Side-chain replacements in a nanobody designed against a Bacillales helix-turn-helix transcriptional regulator

An aspartate near the end of a helix, offering both its side chain and its backbone for hydrogen bonding, marks this site on the target, a helix-turn-helix transcriptional regulator from Bacillales. All structures and binding outcomes described here come from computation rather than measurement.

Target sequence: MKLNEWLLNYRKDSGLTQQEVADKAGMARTTYSSIEQGRRKPSVAKAMRIASLLGFKWTLFFDEKLRDSSHCFEDKKVKT

Starting nanobody: QVQLVESGGGLVQPRGSLRLSCAASGFTLGGTVNSWYRQAPGKEREMVSTIIDLLGYINYSDSVKGRFTISRDNAKNTVYLHMNSLKPEDTAVYYCNARDAFIGPWGQGTQVTVSS

A model of the two together, with the target as the first chain:
């Protein structure tokens, strides 16, 4: 089981609940929860609706390298 | 050319105020999600405020609630962060971000320093 922590973080930054995301993206809350927990990949249509709502590139659902660059300054290495 | 340019940072006394601006060019801010993030030396970047224009939703981190206000002026294609009651702990580089399903540009950052 693989938690989509990047998606959780976008939702938390927005201040929306899972129910609110699901309602606005046109899906059941249980479907959204399964996507966020990494148990289900969304269709392209669902991916685009979630991405438009929370503000991230829809391709993040399908490419792990893009996930890192969308939530941090991957184009500029951020030193810790 | 999609670009964000932050401005308005500087040196300010404790309990002072600043307004940061983030002007967009090459795209329209309307319909995007806009966030301010900050990063202090030796710390991880943190979300400060997020606005989802289409929903009228605004979120603030607990550390800035009641002191900072995010707003957007669509006619000027600009998002603002109004910072009041500033504390030394607010010292950081502040970054503006705008994003939708296809784009997610970042500004280069503007330094805010609150003297101690």
């Amino acid at each position: 089981m693989k938690l989509n922590e990047w998606l959780l973080n976008y939702r938390k930054d927005s201040g929306l609940t899972q129910q609110e995301v699901a309602d606005k993206a046109g899906m059941a809350r249980t479907t959204y929860s399964s996507i966020e927990q990494g148990r289900r990949k969304p269709s392209v249509a669902k991916a685009m609706r979630i991405a438009s709502l929370l503000g991230f590139k829809w391709t993040l659902f399908f490419d792990e390298k893009l996930r890192d660059s969308s939530h941090c300054f991957e184009d500029k290495k951020v030193k810790t | 050319q999609v670009q964000l340019v932050e401005s308005g940072g500087g040196l300010v006394q404790p309990r002072g105020s600043l307004r940061l601006s983030c002007a967009a060019s090459g795209f329209t801010l309307g319909g995007t999600v806009n966030s301010w993030y900050r990063q202090a030396p030796g710390k991880e970047r943190e979300m400060v405020s997020t606005i989802i224009d289409l929903l009228g939703y605004i979120n603030y981190s607990d550390s800035v609630k009641g002191r900072f206000t995010i707003s957007r002026d669509n006619a000027k294609n600009t998002v603002y962060l109004h910072m009041n009651s500033l504390k030394p702990e607010d010292t950081a580089v502040y970054y503006c971000n705008a994003r939708d399903a296809f784009i997610g540009p970042w500004g280069q950052g503007t330094q805010v320093t609150v003297s101690s």

Numbering is sequential along each chain, not by an antibody scheme, and all replacements are in the binder. In the starting design, the first running best, binder Tyr37, Met47, Thr50 and Asn59 surround that aspartate, target Asp13. CDR2 extends to target Leu16, Lys24 and Leu53, while CDR3 lies along the target from Met48 to Trp58.

The variant p.Leu55Met + p.Asn59Leu is computed to be strongly unfavorable. Binder Leu55 originally rests against target Leu16, Lys24 and Leu53, and binder Asn59 hydrogen-bonds to the backbone of target Asp13. The variant cannot be placed reliably. A leucine side chain cannot supply that bond, though either replacement may be responsible.

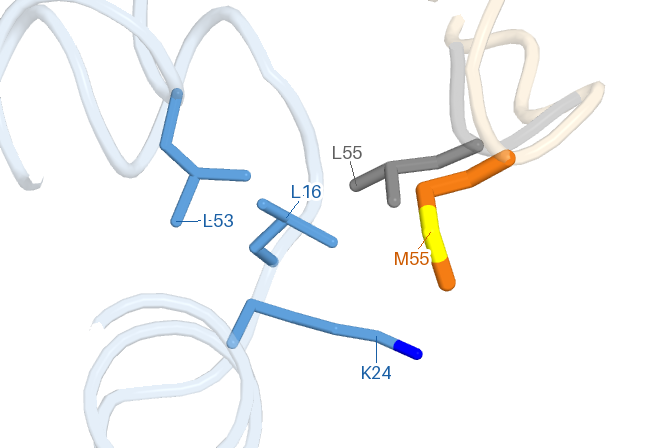
Binder p.Leu55Met overlaid on the earlier pose, with the old side chain gray, the new one orange and target Leu16, Lys24 and Leu53 blue. The close-ups each come from a single predicted structure, whose polar contacts are dashed; a bond that most other predictions lack is treated as absent in the text.

With p.Asn59Tyr alone, computed binding goes down sharply. The binder's small amide fits against target Asp13, Ser14 and Gly15, whereas tyrosine yields no dependable model. Its ring is probably too bulky for this close approach to the backbone.

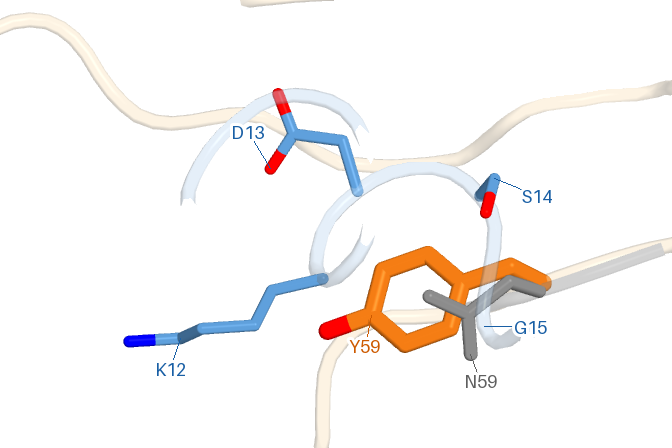
Binder p.Asn59Tyr overlaid on the earlier pose, beside target Lys12 through Gly15.

The pair p.Ala101Gln + p.Phe102Gln is expected to hurt. Beforehand, binder Ala101 touches target Ala51 and Ser52, and binder Phe102 lies against target Met48 and Trp58; afterward the placement is uncertain. Glutamine may be a poor substitute for an aromatic ring on that hydrophobic patch.

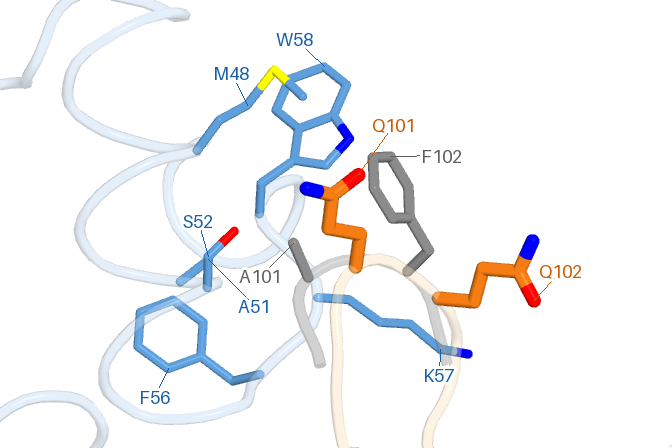
Binder p.Ala101Gln + p.Phe102Gln overlaid on the earlier pose, near target Met48, Ala51, Ser52 and Trp58.

The pair p.Asp100Asn + p.Ala101Gln is expected to help and becomes the running best. Binder Gln101 retains alanine's contacts, including a backbone hydrogen bond with target Trp58, which suggests that the preceding loss comes from position 102. Binder Asn100 gives up a backbone bond with target Phe56 and only grazes that region, so the contacts leave the gain unexplained.

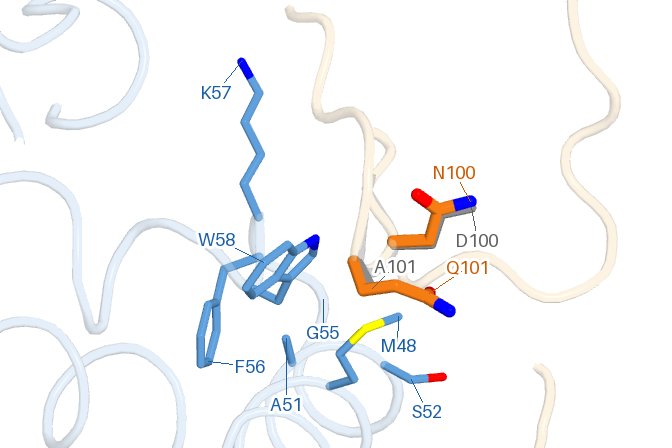
Binder p.Asp100Asn + p.Ala101Gln with target Ala51, Ser52, Phe56 and Trp58.

Combining p.Asn59Thr + p.Arg99Tyr is predicted to be very harmful. In the running best, binder Asn59 bonds to the backbone of target Asp13; binder Arg99, in the starting model, meets target Tyr10 and bonds to the backbone of target Gly55. No trustworthy complex emerges, perhaps because both polar attachments are disturbed.

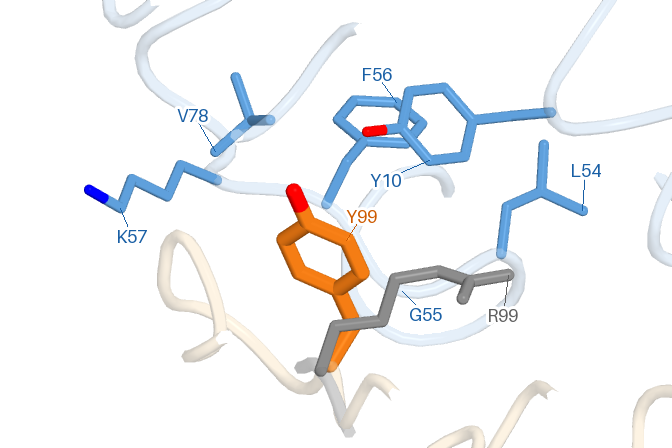
Binder p.Arg99Tyr overlaid on the earlier pose, near target Tyr10, Leu54 and Gly55.

Computed binding goes down with p.Leu55Ile + p.Phe102Leu. Binder Ile55 touches target Lys24 and Leu53 as leucine does, but binder Leu102 loses phenylalanine's hold on target Met48 and Trp58. That patch may need the ring's reach as well as its hydrophobicity.

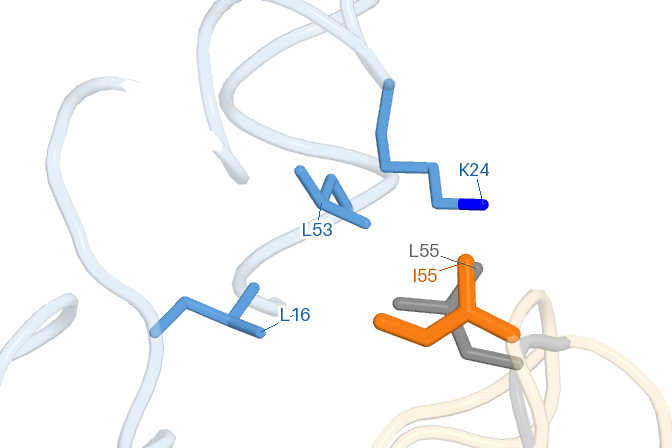
Binder p.Leu55Ile with target Leu16, Lys24 and Leu53.

The variant p.Asn59Tyr + p.Asn100Tyr is computed to be highly unfavorable. Binder Asn59 bonds to the target backbone while binder Asn100 only skims the surface, and the new side chains cannot be located with confidence. Because Tyr59 is already damaging alone, little can be inferred about Tyr100.

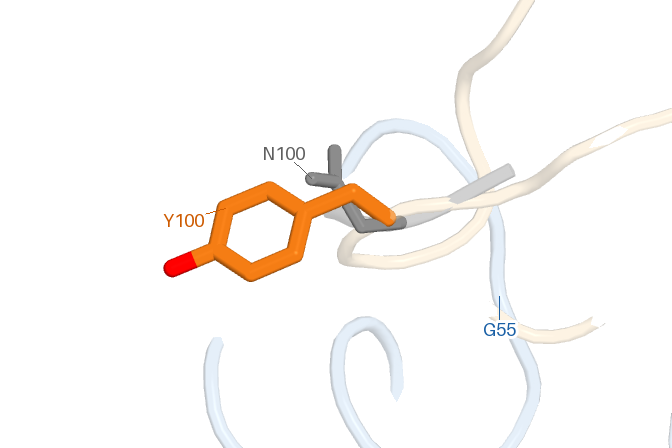
Binder p.Asn100Tyr overlaid on the earlier pose, beside target Gly55.

The single replacement p.Tyr57Thr is predicted to be helpful and is carried forward. Binder Tyr57 lies on target Gly15 and Leu16 and bonds to the glycine's backbone, whereas threonine merely brushes the leucine. Lost contacts do not explain a gain, although a smaller side chain might let CDR2 settle more easily.

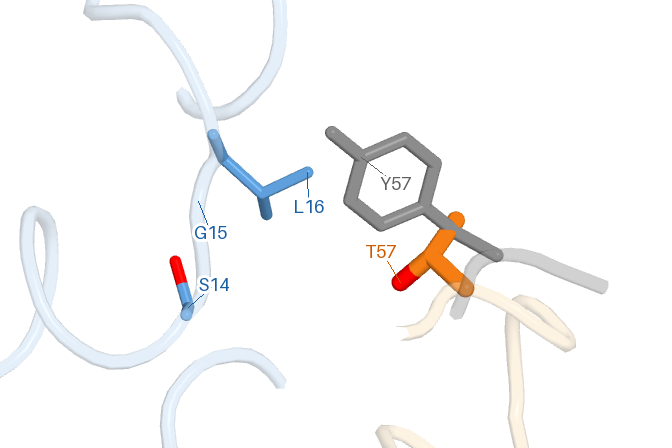
Binder p.Tyr57Thr with target Ser14, Gly15 and Leu16.

With p.Leu54Ile + p.Leu55Asp, computed binding goes up, and both join the running best. Binder position 54 moves from grazing target Ser52 to resting on target Leu53, and position 55 trades nonpolar packing for a salt bridge with target Lys24. The nanobody shifts, so that its Thr57 also bonds to that lysine and its Val33 leaves target Leu54 and Gly55. Charge pairing plausibly contributes, but neither replacement is tested alone.

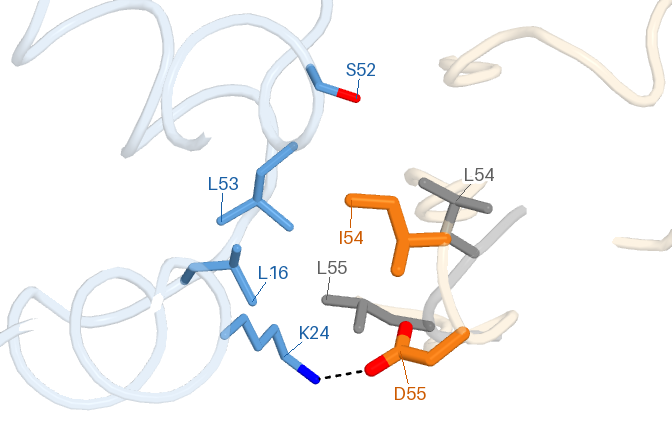
Binder p.Leu54Ile + p.Leu55Asp with target Leu16, Lys24, Ser52 and Leu53.

Together, p.Ile52Gly + p.Asp55Tyr are expected to hurt greatly. They remove the binder side chain that covers target Ser14 and Leu16 and the charge that pairs with target Lys24. Either loss could explain why no convincing arrangement is found.

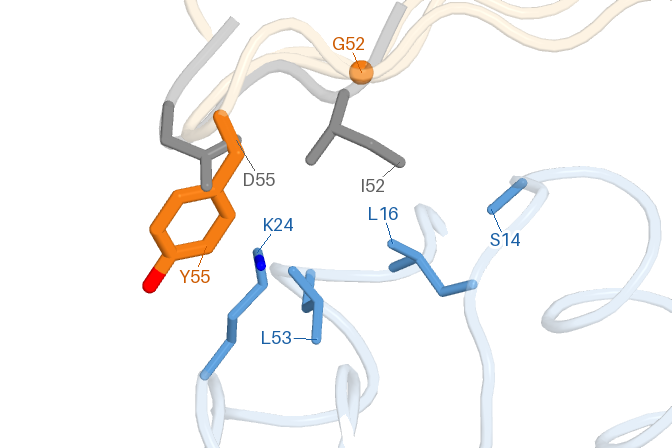
Binder p.Ile52Gly + p.Asp55Tyr with target Ser14, Leu16, Lys24 and Leu53.

The replacement p.Pro105Ile is predicted to be harmless but of no clear benefit, and is not kept. Binder Pro105 has no lasting target contact, and isoleucine only brushes target Lys77 as the nanobody shifts, consistent with a peripheral position.

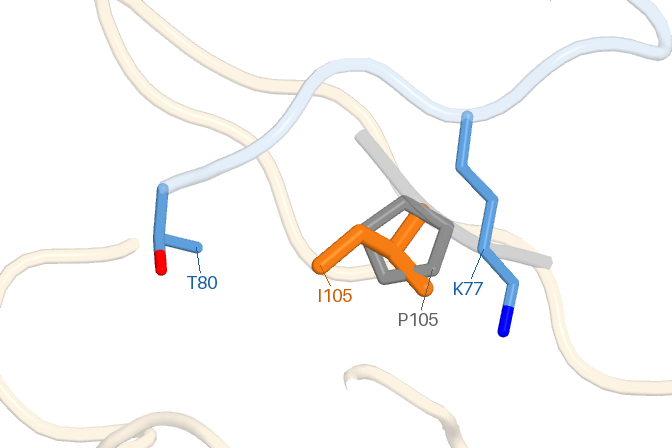
Binder p.Pro105Ile with target Lys77 and Thr80.

Computed binding goes down steeply with p.Asn100Gln + p.Gly104Asp. Binder position 100 still grazes target Gly55 and Phe56. Binder Asp104 gains a hydrogen bond to target His71 where glycine has no persistent contact, but binder Ile52 leaves target Ser14. The loop may need glycine's flexibility, though the contacts do not settle the cause.

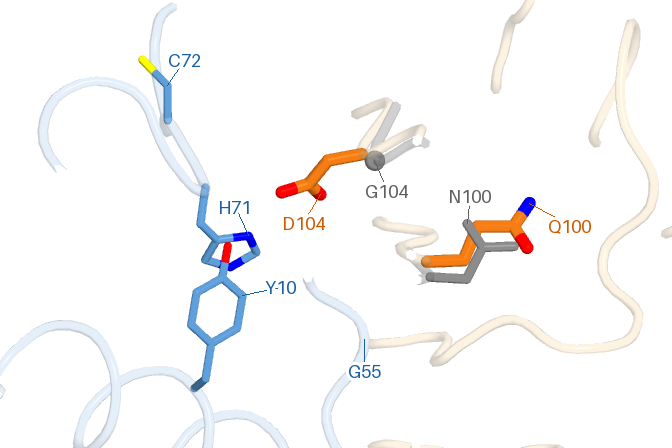
Binder p.Asn100Gln + p.Gly104Asp with target Tyr10, Gly55, His71 and Cys72.

The variant p.Ile54Leu + p.Asn97Tyr is computed to be markedly unfavorable. Binder Ile54 rests on target Leu53, binder Asn97 has no regular target partner, and the variant gives no reliable complex. Since earlier designs accommodate leucine at 54, a bulky tyrosine at the base of CDR3 is the likelier cause.

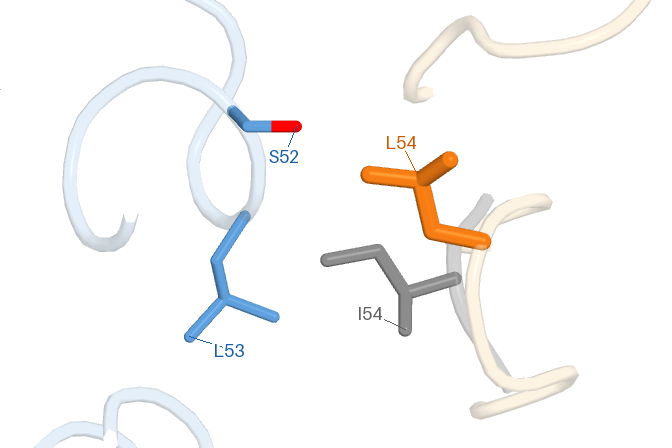
Binder p.Ile54Leu with target Ser52 and Leu53.

Introducing p.Thr50Leu + p.Ile54His is predicted to be very harmful. Binder Leu50 touches target Asp13 and Ser14 but lacks threonine's bond to the backbone, while binder His54 keeps target Leu53 and adds target Ser52. Bonds from binder Thr57 to target Lys24 and from binder Asn59 to target Ser14 also disappear, although the asparagine gains one to target Asp13. Extra packing apparently cannot offset the disturbed polar network.

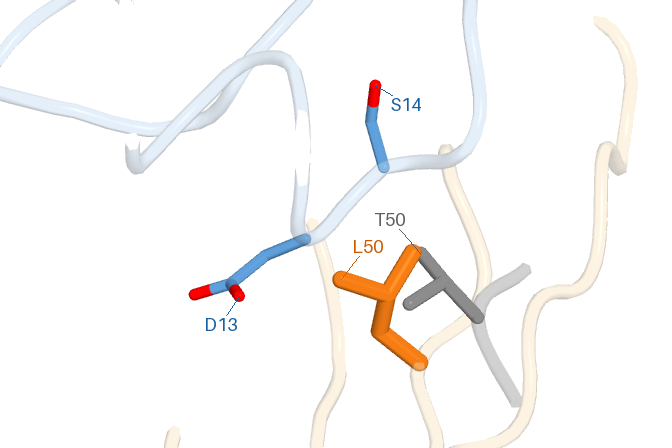
Binder p.Thr50Leu with target Asp13 and Ser14.

The pair p.Asn59Val + p.Asn100Leu is expected to hurt severely. Binder Val59 sits against target Gly15 and Leu16 without asparagine's bonds to the backbone of target Ser14 and Gly15, and binder Leu100 remains marginal. The nanobody moves, and its Thr50 loses the bond to target Asp13. Losing the amide at 59 may therefore unsettle its neighbors too.

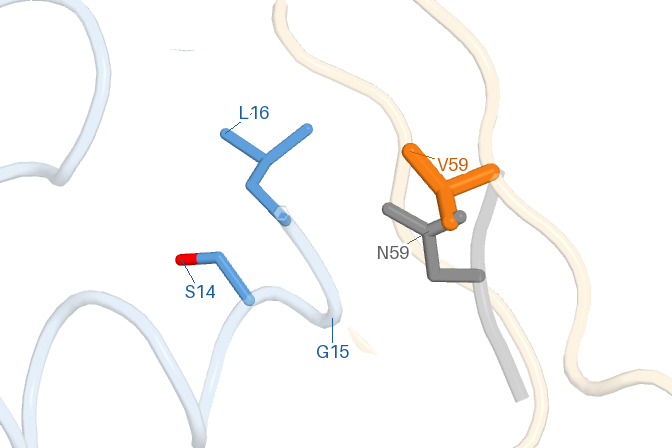
Binder p.Asn59Val with target Ser14, Gly15 and Leu16.

With p.Thr50Ser + p.Ile52Val, computed binding goes down by a wide margin. Binder Ser50 keeps the bond to target Asp13 but loses target Ser14, and binder Val52 no longer reaches target Leu16. Binder Thr57 and Asn59 lose their bonds to target Lys24 and Ser14, respectively. Each replacement removes just one carbon, suggesting that this region needs a snug fit.

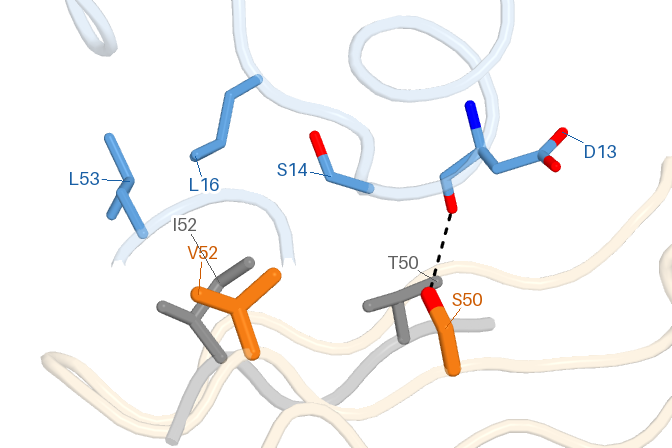
Binder p.Thr50Ser + p.Ile52Val with target Asp13, Ser14, Leu16 and Leu53.

The overall best design carries p.Leu54Ile + p.Leu55Asp + p.Tyr57Thr + p.Asp100Asn + p.Ala101Gln. Its predicted binding is far better than that of the start, and its interface is modelled with moderate confidence.

Final nanobody: QVQLVESGGGLVQPRGSLRLSCAASGFTLGGTVNSWYRQAPGKEREMVSTIIDIDGTINYSDSVKGRFTISRDNAKNTVYLHMNSLKPEDTAVYYCNARNQFIGPWGQGTQVTVSS

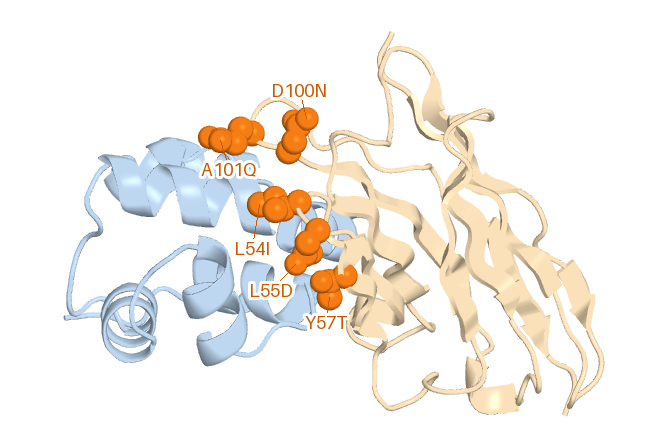
The whole final complex, with the target pale blue, the binder pale orange and side chains that differ from the start as orange spheres.

The predictions favor a binder that fits closely around target Asp13 through Leu16, with hydrogen bonds from its Tyr37, Thr50 and Asn59 and hydrophobic packing from its Met47 and Ile52. Nearby, they favor an acidic residue at binder position 55 and a small hydroxyl-bearing one at 57, both facing target Lys24, with isoleucine at 54 against target Leu53. In CDR3, binder Arg99 meets target Tyr10 and Ser14, and binder Gln101, introduced with Asn100, covers target Ala51, Ser52 and Phe56. Binder Phe102 appears worth keeping, although it has no steady contact in the final model.

The predictions disfavor every variant that replaces binder Asn59, resizes Thr50 or shortens Ile52, as well as those with tyrosine at binder position 55, 97, 99 or 100 or aspartate at 104. Among these, only p.Asn59Tyr is tested alone, so the other cautions rest on paired replacements.